The target is an archaeal polyketide cyclase.

Target sequence: MKSVTESCVVPKPYDVVFGFLSNFDNMPKWSTKFVQSIKTENGHTKAVTPFGEMFVRIDSDRKTGVIDIFAGPAKSEMSPAYMRIISFSNNSCGVTFTFFQWPHTTDQMWEMFCDWIKIEVGNIKKLFS

Starting minibinder sequence: SPSPEERETLSKFSKGQRDFLVELLKRSRPEQIPYLARQMASWFGTTPELLEKAMQTLAKAMQ

Folding the sequences together gives this model.
Amino acid sequence: MKSVTESCVVPKPYDVVFGFLSNFDNMPKWSTKFVQSIKTENGHTKAVTPFGEMFVRIDSDRKTGVIDIFAGPAKSEMSPAYMRIISFSNNSCGVTFTFFQWPHTTDQMWEMFCDWIKIEVGNIKKLFS
Amino acid sequence: SPSPEERETLSKFSKGQRDFLVELLKRSRPEQIPYLARQMASWFGTTPELLEKAMQTLAKAMQ
């Protein structure tokens, strides 16, 4: 099983960075390769992605800086992406973003996802610089 | 240019889906298409058979 982690350090307060990244409505602003737009249907939030419409759920915890992002074609078939925000000082925090090559992810899709995560973490760095 | 049947097959996929498939195909061998279609069909909300046909059509157009 392959894994990839991309990370950056941003000169912004923890609460600002965590609040922005844990809010699903902001995903199109940074997750530009995966989330093209967001829609809500009958109380369910979906992302419009290059694969089509995906169910998305964000489970986050401000105490720990954990932001778990689940996405998939069905609520019973979701894959996690793991984000962690780490406070360094009043105006400095770290952002990590980790993917694993789950069984349904072909090597070709994995290579594309690795390219995407580099761009998306770069977007986070630009947004908070 | 694609046949009427090939155009109909591709019309069942969004531009975003077709663009993703083109990029995937650049990284793939033609003999892998049936395997890739089976692995990805549920994510695309389609059948393996329809996805394979679309991928074969796109691969032909890329030559």
């Amino acid at each position: 099983m392959k894994s990839v982690t991309e990370s950056c350090v941003v000169p912004k307060p923890y609460d600002v960075v965590f609040g922005f990244l844990s809010n699903f409505d902001n995903m199109p602003k940074w997750s530009t390769k995966f989330v093209q737009s967001i829609k809500t249907e009958n109380g369910h939030t979906k992302a419009v992605t290059p694969f089509g419409e995906m169910f998305v759920r964000i489970d986050s915890d401000r105490k720990t800086g954990v932001i778990d992002i689940f996405a998939g074609p069905a609520k019973s078939e979701m894959s996690p992406a793991y984000m962690r925000i780490i406070s360094f000082s009043n105006n400095s925090c770290g952002v990590t973003f980790t993917f694993f090559q789950w069984p349904h992810t072909t090597d070709q899709m994995w290579e594309m996802f690795c390219d995407w995560i580099k761009i998306e973490v770069g977007n986070i760095k630009k947004l908070f610089s | 240019s694609p046949s009427p049947e090939e155009r109909e097959t591709l019309s069942k996929f969004s531009k975003g889906q077709r663009d993703f498939l083109v990029e995937l195909l650049k990284r793939s061998r033609p003999e892998q298409i049936p395997y890739l279609a089976r692995q990805m069909a549920s994510w695309f909300g389609t059948t393996p058979e329809l996805l394979e046909k679309a991928m074969q059509t796109l691969a032909k157009a890329m030559q």

All structures and binding effects described here are computed predictions, and none has been measured.

## Mutant 1: Q17→E

The binder's Q17, in helix 2, rests against target F51 and hydrogen-bonds to its backbone, while its own backbone bonds to that of target P50. Does Q17→E hurt binding?

Prediction: Yes, it hurts binding. The mutant cannot be placed reliably on the target. Glutamate has nearly the shape of glutamine, but it adds a charge and lacks the amide that probably donates the hydrogen bond to F51. The starting sequence remains the working design.

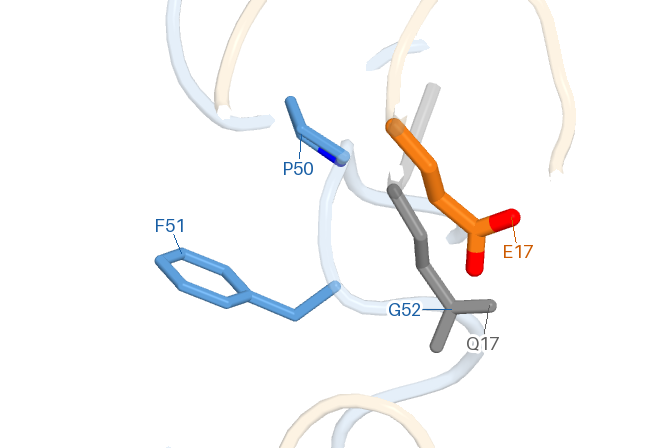
Binder change Q17→E, with the old side chain in gray, the new one in orange, and target P50, F51 and G52 in blue. Each close-up shows one of several predicted models, with close polar atoms joined by dashes; a bond that most other predictions lack is treated as absent in the text.

## Mutant 2: W43→L

In helix 3, the binder's W43 lies against target F51, M54, G72 and P73. How does W43→L affect binding?

Prediction: Neutral, with binding about the same. Leucine keeps F51 and M54 but gives up G72 and P73, and binder F20 gains contact with target M109. Nonpolar cover for F51 and M54 may be what matters most here. The working design keeps W43.

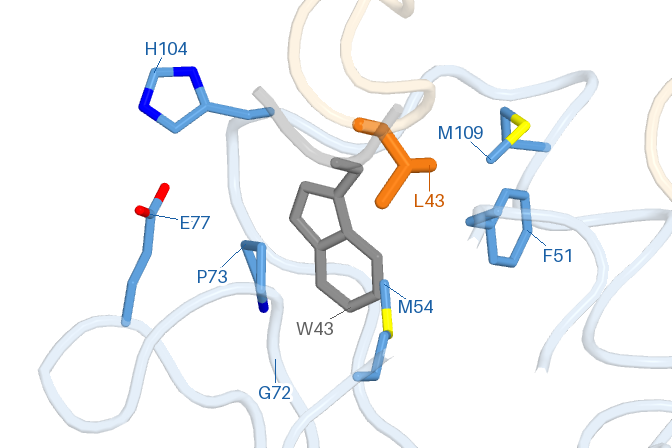
Binder change W43→L, shown with target F51, M54, G72 and P73.

## Mutant 3: S42→N

The binder's S42, also in helix 3, hydrogen-bonds to target E77. Is binding impaired by S42→N?

Prediction: No, it is preserved. Asparagine bonds to the same glutamate, so one small hydrogen-bond donor appears to serve as well as another. S42 stays.

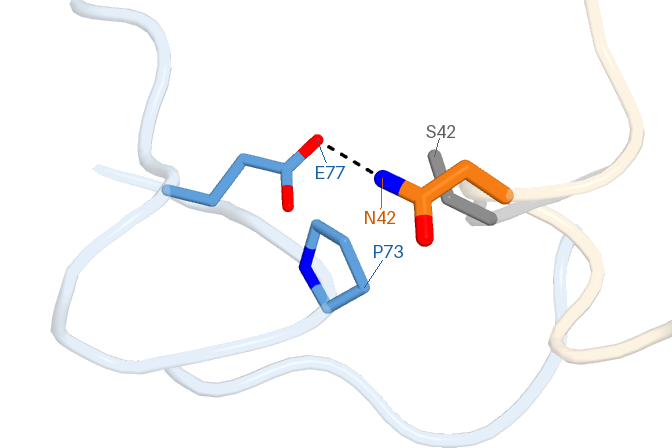
Binder change S42→N, shown with target P73 and E77.

## Mutant 4: G16→M

The binder's G16, in helix 2, only grazes target Q36 and P50. What is the expected outcome of G16→M?

Prediction: Probably improved binding. Methionine lies across target Q36, T49 and P50, although binder Q17 loses its backbone bond to P50. The long, flexible side chain likely helps by covering surface that glycine leaves open, and methionine also generally suits a helix better. M16 enters the working design.

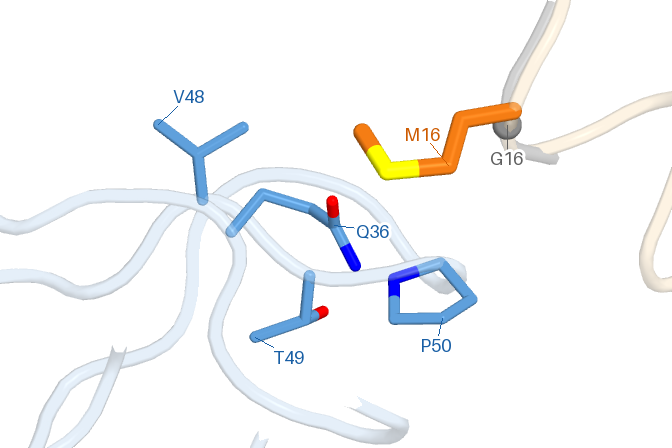
Binder change G16→M, shown with target Q36, V48, T49 and P50.

## Mutant 5: R27→E

The binder's R27, in helix 2, leans on target M112 and forms a salt bridge with target D115. Does R27→E hurt binding?

Prediction: Yes, it hurts binding badly. No dependable bound arrangement emerges. Reversing the charge would remove the salt bridge and point an acid toward the target's acidic E111 and D115, probably turning attraction into repulsion. R27 stays.

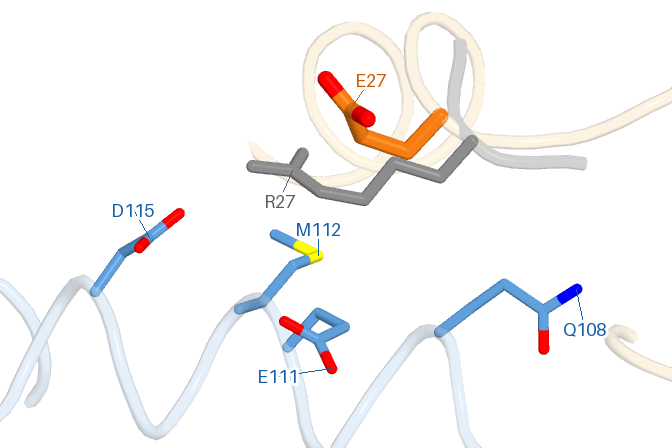
Binder change R27→E, shown with target Q108, E111, M112 and D115.

## Mutant 6: Q17→W

In the working design, Q17 still touches target F51 and hydrogen-bonds to its backbone. What effect does Q17→W have on binding?

Prediction: Strongly unfavourable, as binding suffers greatly. The binder's position on the target becomes uncertain. The rigid indole is probably too bulky to fit against this loop and unable to reproduce glutamine's hydrogen bond. The change is dropped.

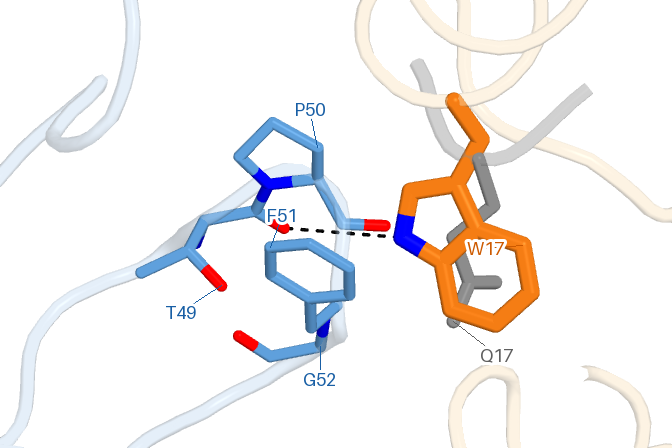
Binder change Q17→W, shown with target T49, P50, F51 and G52.

## Mutant 7: W43→Y

The binder's W43 now sits against target F51, M54 and P73. Is binding impaired by W43→Y?

Prediction: Yes, severely. Tyrosine keeps F51 and hydrogen-bonds to target H104, but leaves M54 and P73. Binder Q17 loses its hold on target F51, and binder Q32 its bond to target Q108. Binder E23 gains a salt bridge to target K33 and a hydrogen bond to target W116, evidently too little to compensate.

Since the smaller leucine is tolerated, lost bulk is an unlikely cause. The hydroxyl may instead shift the binder as it finds a polar partner. W43 stays.

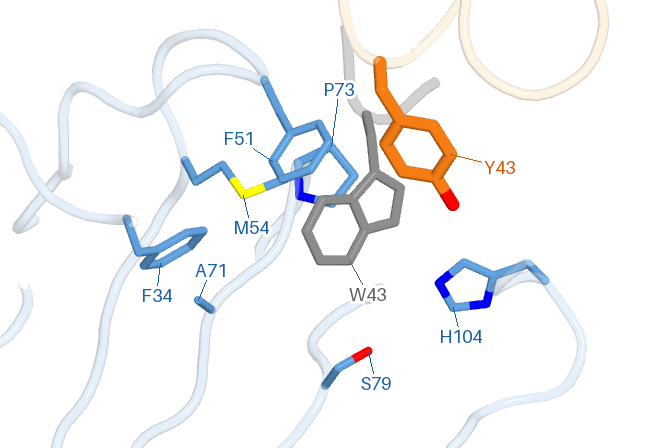
Binder change W43→Y, shown with target F51, M54, P73 and H104.

## Mutant 8: L24→I

The binder's L24, in helix 2, meets Q108, M109 and M112 on a target helix. What is the expected outcome of L24→I?

Prediction: Probably improved binding. Isoleucine touches the same residues. Nearby, binder E23 gains contact with target M112, and the hydrogen bond to target Q108 passes from binder Q32 to binder S28. Branching closer to the backbone may adjust how the helices meet, but the contacts do not clearly explain the gain. I24 joins M16 in the working design.

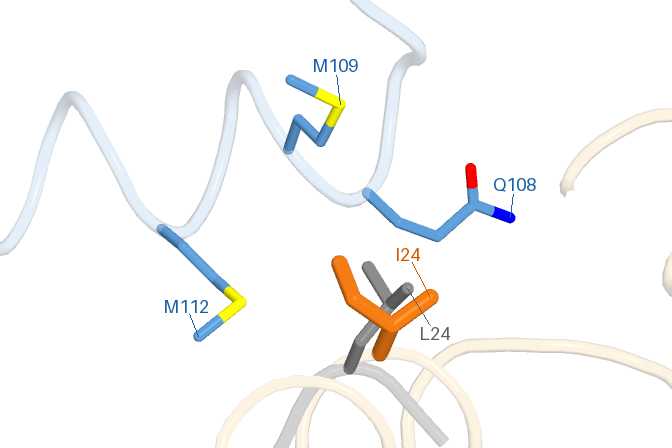
Binder change L24→I, shown with target Q108, M109 and M112.

## Mutant 9: F20→R

The binder's F20, in helix 2, nestles among target P50, F51, M112 and W116. Does F20→R hurt binding?

Prediction: Yes, and the loss is large. The mutant has no convincing placement on the target. Burying a charged guanidinium group among these hydrophobic residues would likely cost it its water without supplying an opposite charge. F20 stays.

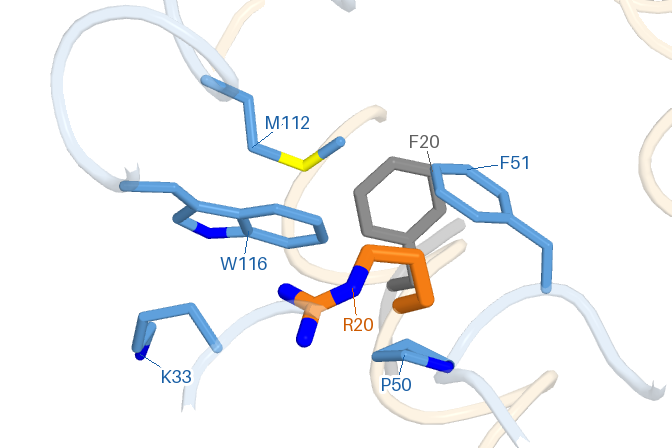
Binder change F20→R, shown with target P50, F51, M112 and W116.

## Mutant 10: M40→Q

The binder's M40, in helix 3, touches target M109. How does M40→Q affect binding?

Prediction: Strongly favourable, as binding improves greatly. Glutamine keeps the M109 contact and also reaches target T106, to which it hydrogen-bonds. Binder W43 extends onto target A71 and S79. The bond to target Q108 returns from binder S28 to Q32, while binder I24 loses touch with target Q108 and M112.

Glutamine probably suits this spot because it has roughly methionine's reach and adds a polar tip for the threonine. The working design now carries M16, I24 and Q40.

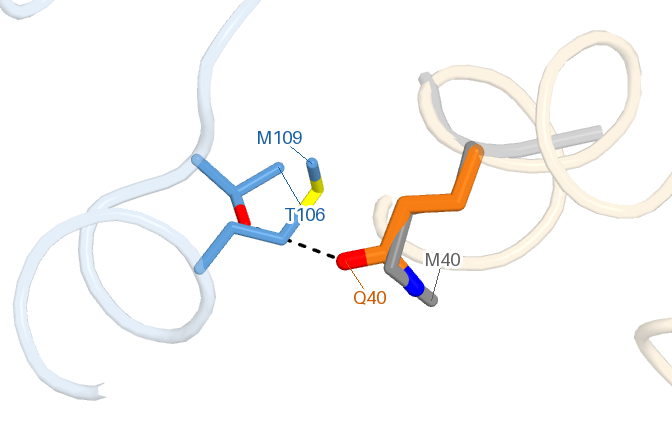
Binder change M40→Q, shown with target T106 and M109.

## Mutant 11: F20→S

The ring of binder F20 still spans target P50, F51, M112 and W116. Is binding impaired by F20→S?

Prediction: Yes, it is impaired. Serine touches only P50, hydrogen-bonding to its backbone. Binder M16 slips off target T49 and P50, and binder Q32 loses its bond to target Q108, although binder I24 and L36 gain contacts on the target helix. The new hydrogen bond apparently cannot replace the ring's broad nonpolar contact. The change is not kept.

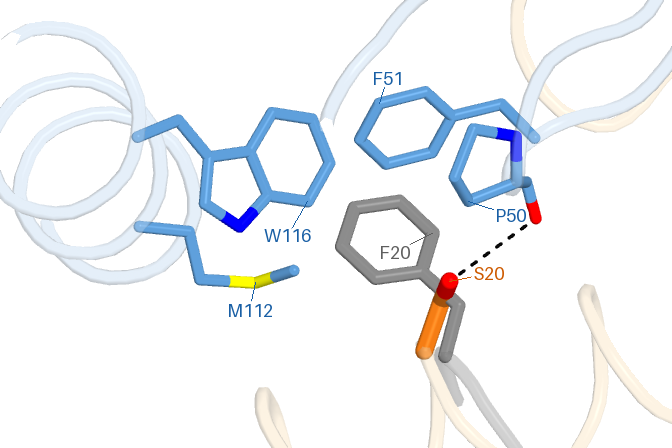
Binder change F20→S, shown with target P50, F51, M112 and W116.

## Mutant 12: S42→K

The binder's S42 retains its hydrogen bond to target E77. What is the expected outcome of S42→K?

Prediction: Probably unchanged binding. Lysine lies along target P73 and E77 and forms a salt bridge with the latter. If this loop site is open to water, the attraction may only just repay the cost of desolvating the charges and ordering a flexible side chain. S42 stays.

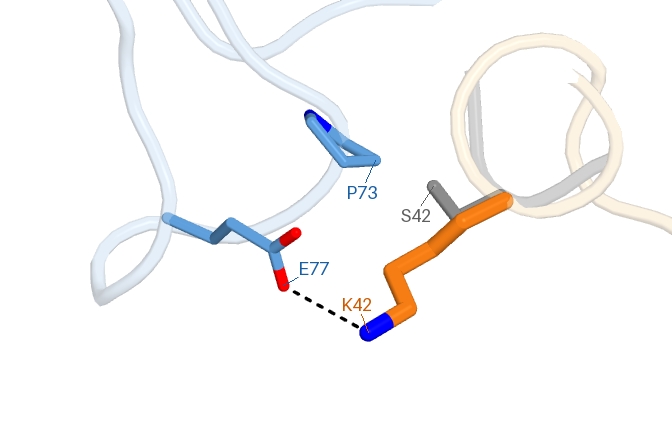
Binder change S42→K, shown with target P73 and E77.

## Mutant 13: Q17→Y

The binder's Q17 now contacts target F51 and G52, keeping its hydrogen bond to the F51 backbone. Does Q17→Y hurt binding?

Prediction: Yes, it hurts binding severely. No well-defined complex results. With glutamate and tryptophan also disfavoured, the site seems to need a slim, neutral side chain that presents a donor in just the place glutamine does. Q17 stays.

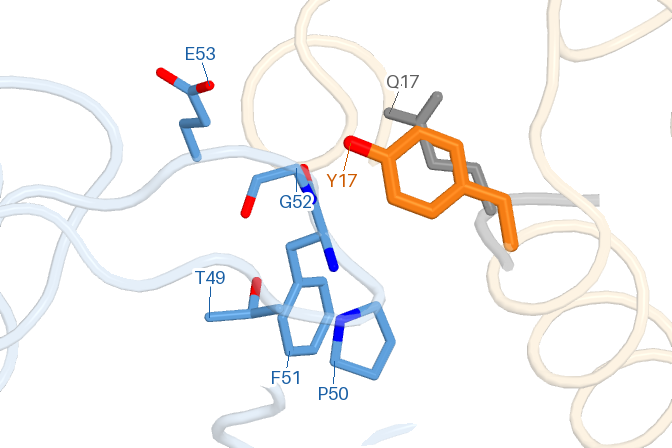
Binder change Q17→Y, shown with target P50, F51, G52 and E53.

## Mutant 14: Q40→G

The binder's Q40 hydrogen-bonds to target T106 and rests on both T106 and M109. What effect does Q40→G have on binding?

Prediction: Unfavourable, as binding suffers. Glycine makes no lasting contact with the target. This supports a direct role for the glutamine side chain, though glycine may also loosen helix 3. The working design keeps Q40.

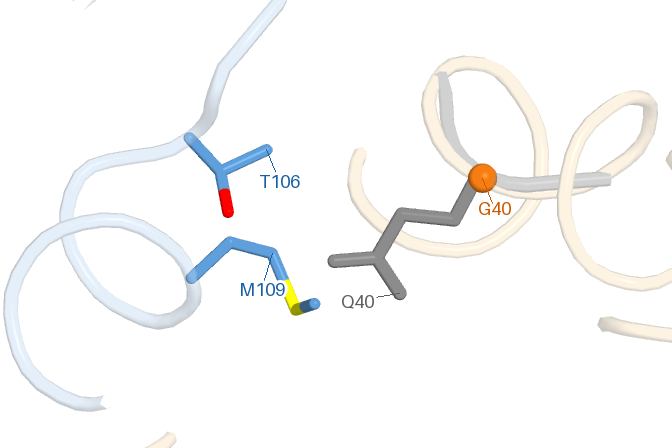
Binder change Q40→G, shown with target T106 and M109.

## Mutant 15: F20→K

The binder's F20 bridges P50 and F51 in a target loop and M112 and W116 in a target helix. Is binding impaired by F20→K?

Prediction: Yes, heavily. Lysine still reaches P50, M112 and W116 but misses F51. Binder M16, Q17 and R27 lose contact with target T49, G52 and M112, respectively, while binder I24, S28 and W43 pick up other contacts. Lysine's hydrocarbon stem can partly imitate the ring, but its charge is likely costly in such a nonpolar site. F20 stays.

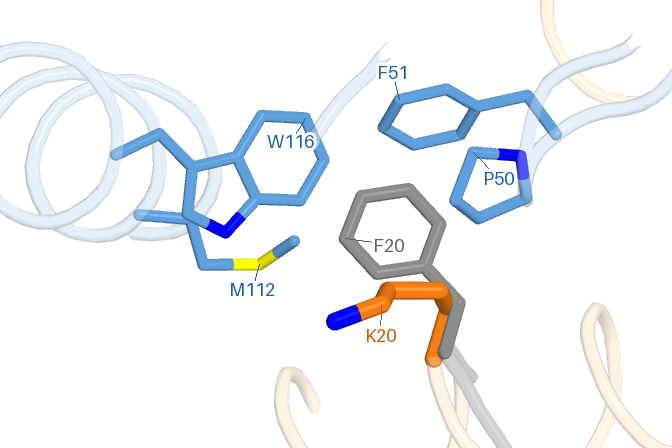
Binder change F20→K, shown with target P50, F51, M112 and W116.

## Mutant 16: F20→D

The working design's F20 covers the same target patch of P50, F51, M112 and W116. What is the expected outcome of F20→D?

Prediction: Probably much diminished binding. The binder finds no reliable fit. Aspartate is both short and charged. Because charges of either sign bring large predicted losses and neutral serine a more moderate one, burying a charge seems to add to the cost of losing the ring. The change is dropped.

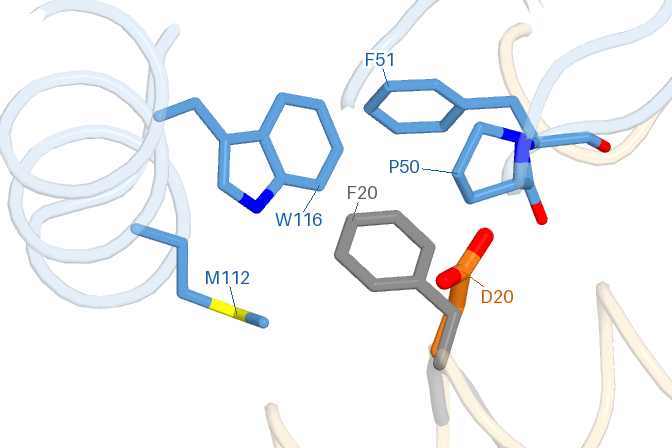
Binder change F20→D, laid onto the working design's pose, with target P50, F51, M112 and W116.

## Mutant 17: S42→R

The binder's S42 meets the target through its hydrogen bond to E77. Does S42→R hurt binding?

Prediction: No, binding is essentially unchanged. Arginine rests against target E77 and forms a salt bridge with it, and binder M16 gains contact with target V48. As with lysine, the ion pair seems to be worth about as much as serine's hydrogen bond. S42 stays.

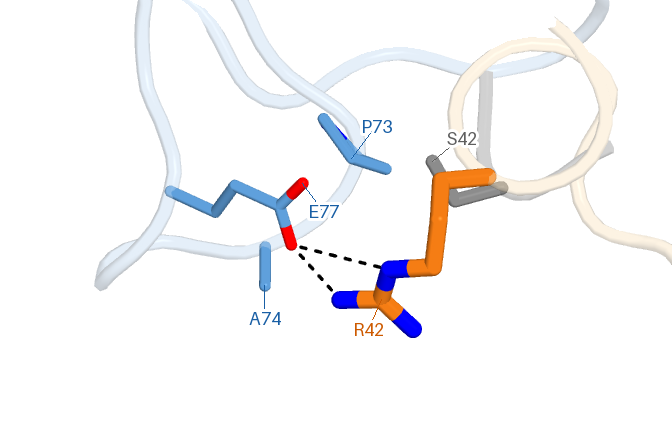
Binder change S42→R, shown with target P73, A74 and E77.

## What this target wants

The best design overall carries G16→M, L24→I and M40→Q, and is predicted to bind far better than the starting design.

Final sequence: SPSPEERETLSKFSKMQRDFLVEILKRSRPEQIPYLARQQASWFGTTPELLEKAMQTLAKAMQ

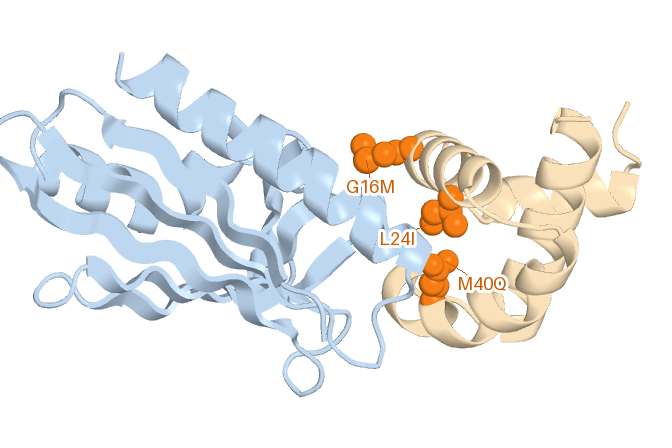
The final complex, with the target in pale blue, the binder in pale orange, and the side chains that differ from the start as orange spheres.

The predictions favour a nonpolar core around target F51. Binder F20 supplies an aromatic ring for target P50, F51, M112 and W116, while binder position 43 covers target F51 and M54 with tryptophan or, in the starting design at least, leucine. Methionine at binder position 16 extends the interface over target Q36, T49 and P50. Isoleucine is favoured over leucine at position 24, though the reason is unclear and that comparison precedes M40→Q.

Around this core, the predictions favour well-placed polar groups: binder Q17 for the backbone of target F51, binder Q40 for target T106, and the positive binder R27 for target E111 and D115. Binder position 42 is permissive, with serine, asparagine, lysine and arginine all partnering target E77 to similar effect.

On the binder, the predictions argue against a charged or small polar residue at 20, an acid or a bulky aromatic at 17, a negative charge at 27, glycine at 40 and tyrosine at 43.